Designing a minibinder against the chaperone FliS

The target was FliS, a bacterial chaperone that holds flagellin ready for secretion.

Target sequence: MYAQNYARTYRANSILTASPGQLVLLLFDAALNSLAIARQACDHAPADPRQYEIVNAQLTKAQKIIAELQGTLNLEAGGDFARTMHQLYDYYDRRLVEANLRKQSAPIAEVERLLGEVRNAWSEMLRQQETSVPSPALHHVA

The starting point was a 68-residue minibinder: DDDDDDDANFNSEKALELFYALQILAADEEVTDEDVDEYLKEKAPKRLRPVLLRFYKIFKRQYKKVKQ

Modelled complex:
Amino acid sequence: MYAQNYARTYRANSILTASPGQLVLLLFDAALNSLAIARQACDHAPADPRQYEIVNAQLTKAQKIIAELQGTLNLEAGGDFARTMHQLYDYYDRRLVEANLRKQSAPIAEVERLLGEVRNAWSEMLRQQETSVPSPALHHVA
Amino acid sequence: DDDDDDDANFNSEKALELFYALQILAADEEVTDEDVDEYLKEKAPKRLRPVLLRFYKIFKRQYKKVKQ
């Protein structure tokens, strides 16, 4: 198959193995993990300048994940409303661009906190959804 | 009780729709918390409405911060 369809195949397999809501949670967790690594690398970089390569790589990875979330919003919202909704994700991206440019951990920590708030609320919603859907323990009573 | 079919018809695709719809509502300055509460009565199981409302309020707070 085409190289372009390779990415679609991976996305389809993620849908088949994880619910769409769990996929969003995985994206948040991946972004938060990259941000934590970048923040720690920023904190150690004055003593070890090689850490700046880690900062760049991990911030770039986090920004790509944020762009994926932002791209999905474009598909759902459409039109002029999409611009207003993108302001928050643009803010996250601008803060991470600033952090990478200046090699500062404070803007990373801010985005980490903001995304963490969203991630935690979504995780709780998914947890409550799971407890409402009985699975193998449900028996047919005729 | 009065919403038993709510839980039976709620799935991960509908949860994802709410994830994005609540962000749309949070970005709209004319939408009130009461408007969202009424929206969730139509779209979400009763037991999930508090956590979904909290999710909306997190986005609303963050949007207000970045719009200044």

The site was almost entirely helical. It took in target Pro20, Val24 and Phe28, the stretch from Leu69 to Tyr92, and a helix running from Glu110 to Ser132. The binder met it mainly with its own helices 2 and 4. Every structure and binding effect I describe is a computed prediction and should not be taken for an experimental result. Each variant was made from the best design so far, which I call the baseline, and compared with it.

Variant 1 was F19L+F55A+R61L+V66I. Binder Phe19 had rested on target Val24, Phe28 and Trp122, and Phe55 on target Val118, Ala121 and Trp122. Binder Arg61 had paired with target Glu117, and Val66 had touched target Leu88 and Tyr91. Per the modelling, the set appeared to compromise binding severely, and no reliable complex emerged. Removing two rings and a salt bridge together was plausibly too much, though I could not divide the blame.

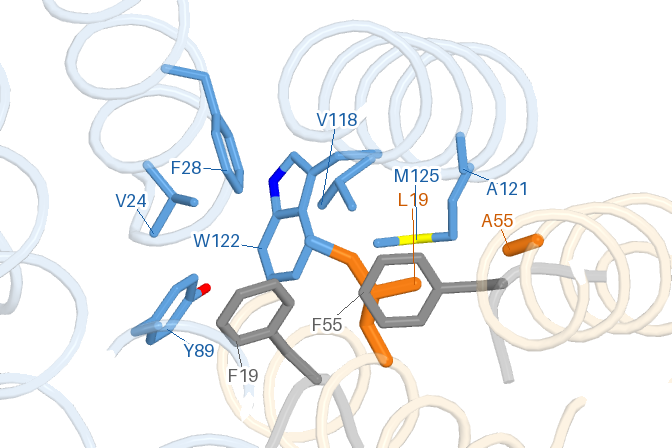
F19L and F55A near target Val24, Phe28, Val118 and Trp122, with old side chains gray, new ones orange and target residues blue. Here and below, any dashes link polar atoms that lie close in one sampled model; some don't hold up in repeat predictions, and the text doesn't count them.

Variant 2 was F19M alone, replacing the helix 2 ring that lay against target Phe28 and Trp122. The way I saw it, this was a predicted loss for binding, and the binder's placement became uncertain. Methionine is hydrophobic but flexible, so my inference was that this aromatic patch preferred the flat, rigid face of phenylalanine.

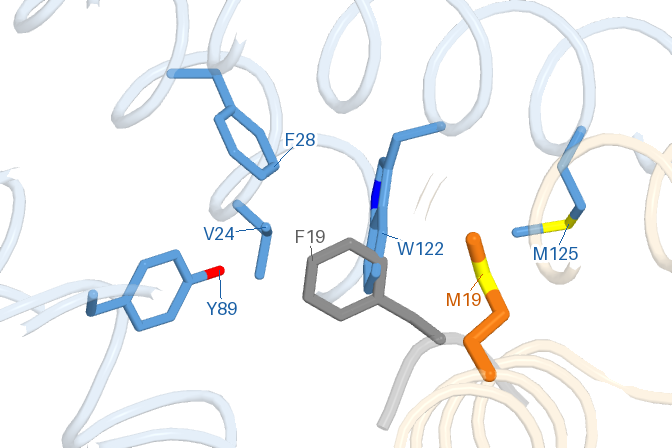
F19M beside target Val24, Phe28 and Trp122.

Variant 3 was L48A, in helix 4, where the binder's leucine had leaned on target Gln128 and Gln129. On the matter of L48A, predicted binding suffered, again without a dependable structure. Glutamines offer carbon surface along their stems, and alanine was probably too short to cover it.

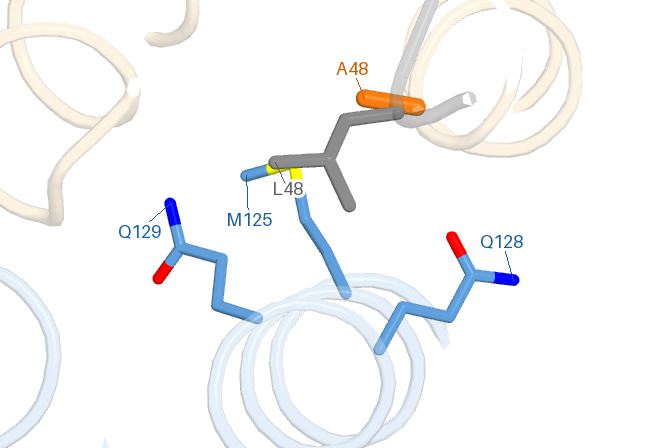
L48A beside target Met125, Gln128 and Gln129.

Variant 4 was F55I, at the helix 4 ring that had covered target Val118, Ala121 and Trp122. Per the prediction, it appeared to boost binding greatly, and it became the baseline. Binder Ile55 kept target Ala121 and Trp122, and exchanged Val118 for Met125. Nearby, the backbone of binder Asn11 gained a hydrogen bond to target Gln129, Ser12 gained one to the backbone of target Gly21, and Ala15 reached target Met125. Binder Ser12 and Phe19 gave up some packing. I inferred that a compact, branched side chain fitted this spot better and let the binder settle differently.

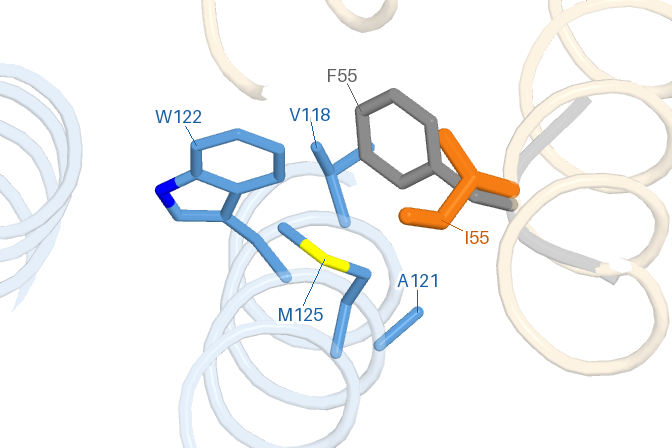
F55I among target Val118, Ala121, Trp122 and Met125.

Variant 5 was F10Y+A15S+L25P+F59L. Binder Phe10 had touched target Gln129, Ala15 target Met125, and Phe59 target Leu88 and Val118, while Leu25 had no consistent partner. As I read it, the set was a heavy predicted loss, with no trustworthy placement. Proline within helix 2 could have disrupted the fold, and leucine might have underfilled the space at binder position 59, but neither was tested alone.

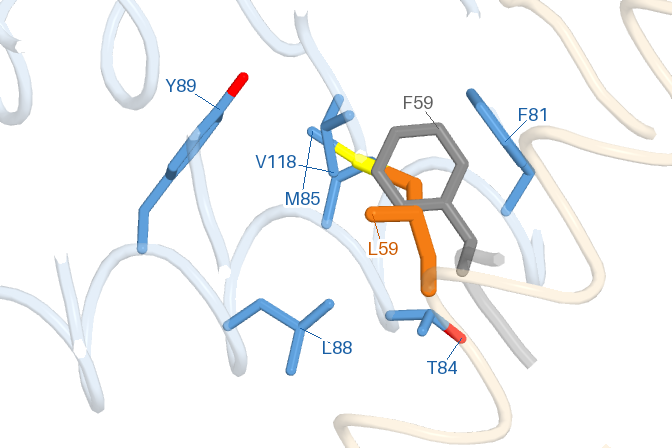
F59L near target Met85, Leu88 and Val118.

Variant 6 was Q23K+R47Y+V51I+I58D. Binder Gln23 had hydrogen-bonded to target Tyr89, and Arg47 had touched target Ser132. Binder Val51 had sat against target Glu124, Met125 and Gln128, and Ile58 against target Glu117 and Val118. As for this set, predicted binding suffered badly, and the complex could not be modelled with confidence. One suspect was binder Asp58, which would put a negative charge beside target Glu117 in place of hydrophobic packing.

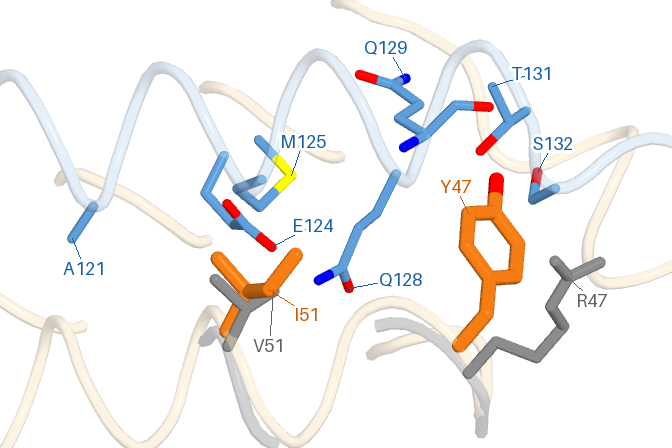
V51I and R47Y, laid onto the earlier design's pose, near target Glu124, Met125, Gln128 and Ser132.

Variant 7 was L52Y, where the binder's helix 4 leucine had touched target Met125. Per the calculation, it appeared to compromise binding sharply. Tyrosine still touched Met125, but binder Ser12 lost its hydrogen bond to target Gly21, and Phe10 and Tyr63 lost packing on target Gln129 and Met85, respectively. Despite some new packing elsewhere, binder Glu17 came close to the like-charged target Glu76. The larger ring probably nudged the whole interface out of position.

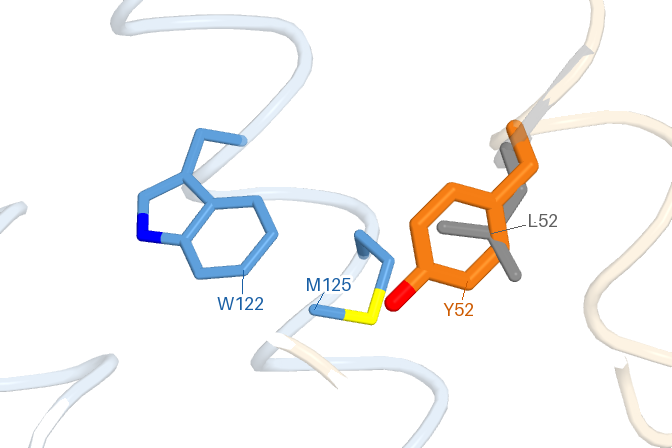
L52Y beside target Trp122 and Met125.

Variant 8 was L48N, again at the binder leucine lying on target Gln128 and Gln129. To my eye, this was a major predicted loss. Asparagine hydrogen-bonded to target Gln128 and touched Met125, and binder Asp7 and Phe10 gained contacts. However, binder Ala15 and Ile55 came off target Met125, and Ile24 off target Met85. Together with L48A, this suggested that the position needed nonpolar bulk, for which a hydrogen bond was a poor substitute.

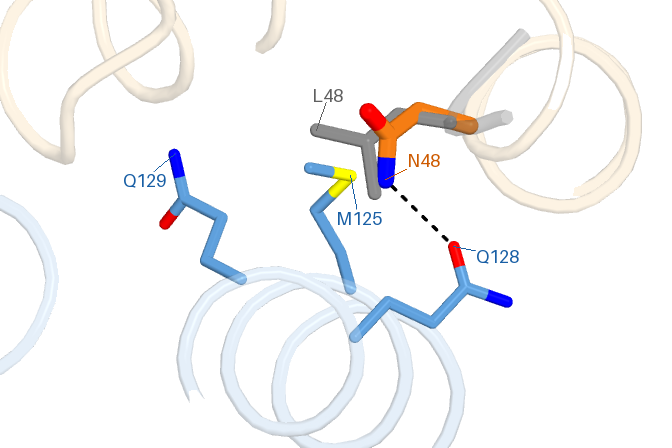
L48N beside target Met125, Gln128 and Gln129.

Variant 9 was D7V+L16V+I24E+L48F. Binder Asp7 had only grazed target Ser132, and Leu16 had touched target Pro20 and Val24. Binder Ile24 had rested on target Phe81 and Met85, and Leu48 on target Gln128 and Gln129. On the matter of this set, predicted binding improved, and all four substitutions entered the baseline. Binder Phe48 spread across target Met125, Gln128, Gln129 and Ser132, while Val16 added target Trp122. Binder Glu24 kept only target Met85, and Val7 stayed marginal. Binder Phe10 moved onto target Met125 as Ala15 and Ile55 eased off it. The broad ring at position 48 was an attractive explanation, but no variant isolated it.

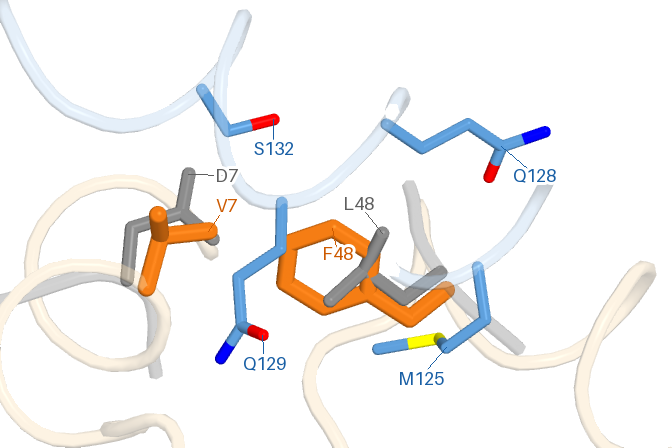
L48F and D7V near target Met125, Gln128, Gln129 and Ser132.

Variant 10 was K65I, at a helix 4 lysine of the binder that had formed a salt bridge with target Glu110. Per the model, it appeared to be neutral for binding, and the baseline stood. Isoleucine merely brushed target Tyr91, Glu110 and Leu114, while binder Val66 picked up target Gln87. This salt bridge at the rim was probably worth little, or the new contacts offset it.

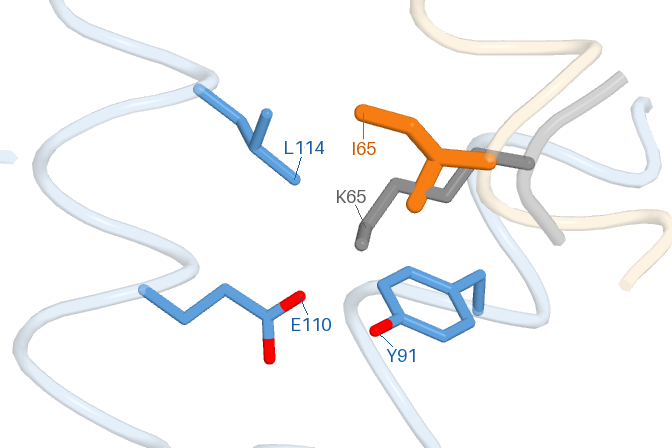
K65I near target Tyr91, Glu110 and Leu114.

Variant 11 was F59Y+Q62Y+Y63M+K65F. Binder Phe59 had touched target Leu88 and Val118, and Lys65 had paired with target Glu110. Binder Gln62 had lain on target Leu88 and Leu114, hydrogen-bonding to Tyr92, Glu117 and the Leu114 backbone. Binder Tyr63 had touched target Met85 and Leu88 and bonded to the Met85 backbone. The way I saw it, this was a large predicted loss, leaving no credible arrangement. The set probably dismantled that hydrogen-bond network and crowded the space around it.

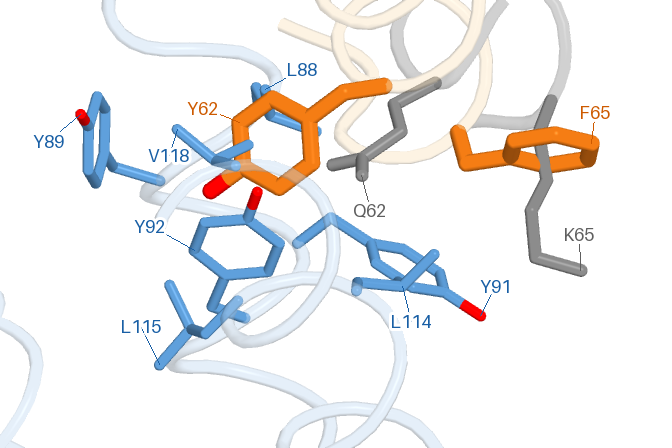
Q62Y and K65F, laid onto the earlier design's pose, near target Leu88, Tyr91, Tyr92 and Leu114.

Variant 12 was R54F, at a helix 4 arginine of the binder that had only skimmed target Ala121 and Glu124. Here, predicted binding suffered greatly. The new ring settled on target Ala121, and binder Asp28 and Lys65 gained contacts, but Phe48 lost target Ser132 and Phe59 lost target Leu88. A positive charge near target Glu124 may have helped, although the contacts did not explain so large a drop.

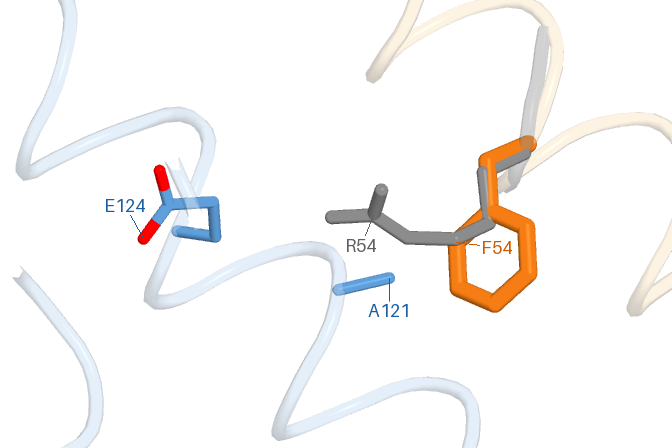
R54F beside target Ala121 and Glu124.

Variant 13 was A15N+F19Q+E24D+F48L. Binder Ala15 had lightly touched target Trp122, Met125 and Gln129, and Phe19 had sat against target Phe28, Val118 and Trp122. Binder Glu24 had touched target Met85, and Phe48 had covered the patch from target Met125 to Ser132. Per the prediction, the set appeared to compromise binding severely, and no convincing complex formed. Polar glutamine in the aromatic patch was a likely contributor, given that even methionine had fared poorly there.

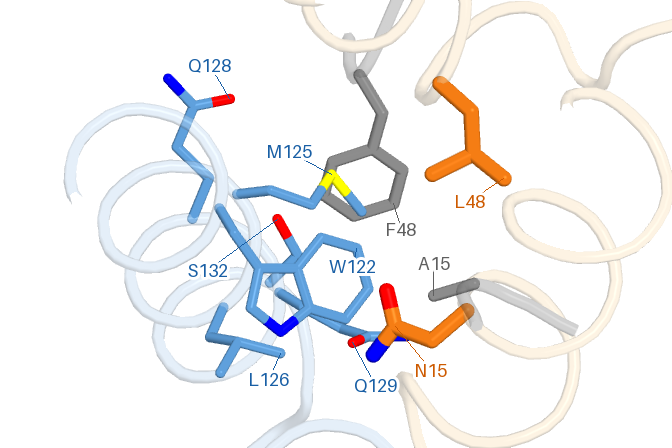
F48L and A15N, laid onto the earlier design's pose, near target Trp122, Met125, Gln128 and Gln129.

Variant 14 was F48Y+I55M+K65R+K67Q. Binder Phe48 had spanned target Met125, Gln128, Gln129 and Ser132, and Ile55 had touched target Ala121 and Trp122. Binder Lys65 had paired with target Glu110, and Lys67 had just reached target Gln87. In my reading, this was a steep predicted loss, with the binding position unresolved. Each substitution looked mild, but an added hydroxyl at 48 or the loss of branching at 55 could have upset a close fit.

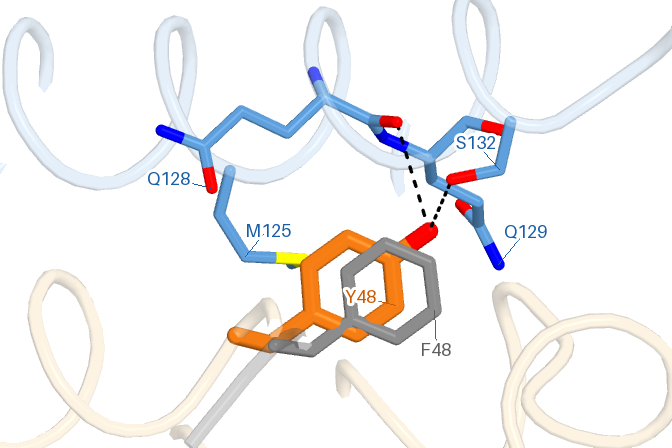
F48Y beside target Met125, Gln128, Gln129 and Ser132.

Variant 15 was V7T+E13A+F19Y+A27P. Binder Val7 had grazed target Ser132, Glu13 had touched target Pro20, and Ala27 target Met85. Binder Phe19 had occupied the patch of target Phe28, Val118 and Trp122. On the matter of these substitutions, predicted binding suffered heavily, and the model found no firm placement. Proline may have distorted helix 2, or the tyrosine hydroxyl may have been buried without a partner.

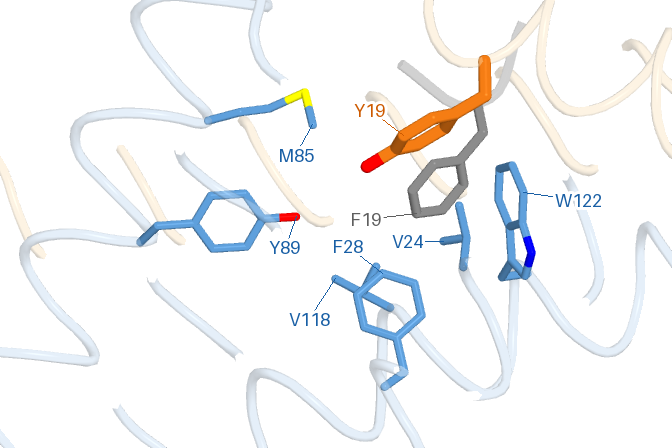
F19Y among target Val24, Phe28, Val118 and Trp122.

Variant 16 was R47K, where the binder's helix 4 arginine had made only glancing contact with target Gln128 and Ser132. Per the modelling, it appeared to be neutral for binding and was not carried forward. Lysine rested on target Ser132, and binder Gln23 picked up target Met85. At this edge, one long, positive side chain seemed to serve as well as the other.

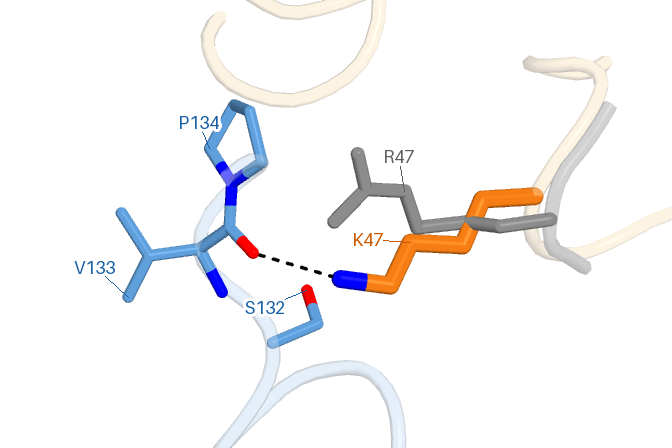
R47K near target Ser132, Val133 and Pro134.

Variant 17 was E24Y+F48M+V51Q+Y63W. Binder Glu24 had touched target Met85, Phe48 the stretch from target Met125 to Ser132, and Val51 target Glu124, Met125 and Gln128. Binder Tyr63 had lain on target Met85 and Leu88, bonding to the Met85 backbone. The way I saw it, this was a large predicted loss. Binder Tyr24 moved to target Phe81 and Thr84, and Gln51 gained a hydrogen bond to the target Ala121 backbone. But binder Met48 fell short of target Ser132, Trp63 lacked the bond to target Met85, and Phe59 and Gln62 both lost target Leu88. Loosening around Leu88 probably outweighed the gains, though no single substitution could be blamed.

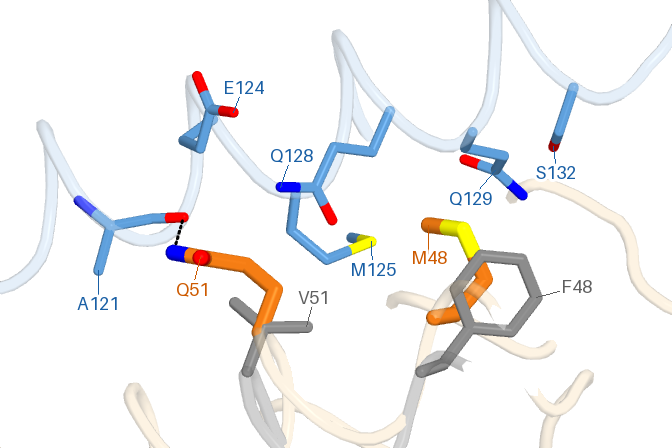
V51Q and F48M near target Ala121, Met125, Gln128 and Ser132.

The best design overall was variant 9, carrying D7V+L16V+I24E+L48F on top of F55I. It was predicted to bind far better than the starting design, with a confidently modelled interface.

Final sequence: DDDDDDVANFNSEKAVELFYALQELAADEEVTDEDVDEYLKEKAPKRFRPVLLRIYKIFKRQYKKVKQ

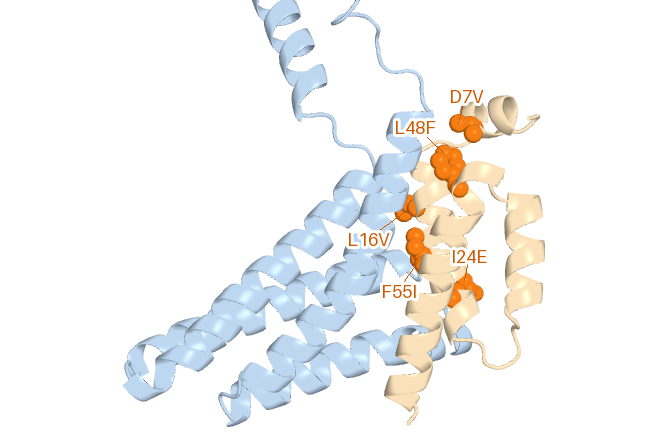
The final complex, with the target pale blue, the binder pale orange and side chains that differ from the start as orange spheres.

So what did this target want? The predictions favored a nonpolar core, with binder Phe19 against target Phe28, Val118 and Trp122, and compact, branched Ile55 against target Ala121 and Trp122. Ile55 was the only gain traced to a single substitution. Around target Met125, they favored leucine over tyrosine at binder position 52, and nonpolar bulk at 48, where the best design had phenylalanine.

The best design also kept binder Phe59 on target Leu88 and Val118, hydrogen bonds from binder Gln23, Gln62 and Tyr63, and the salt bridge from binder Arg61 to target Glu117. These were changed only in groups, so their separate worth remained uncertain. Binder positions 47 and 65 each tolerated a substitution, whereas lightly touching Arg54 did not tolerate phenylalanine. The predictions argued against replacing binder Phe19, putting small or polar side chains at 48, adding rings at 52 or 54 and, more tentatively, placing proline in helix 2.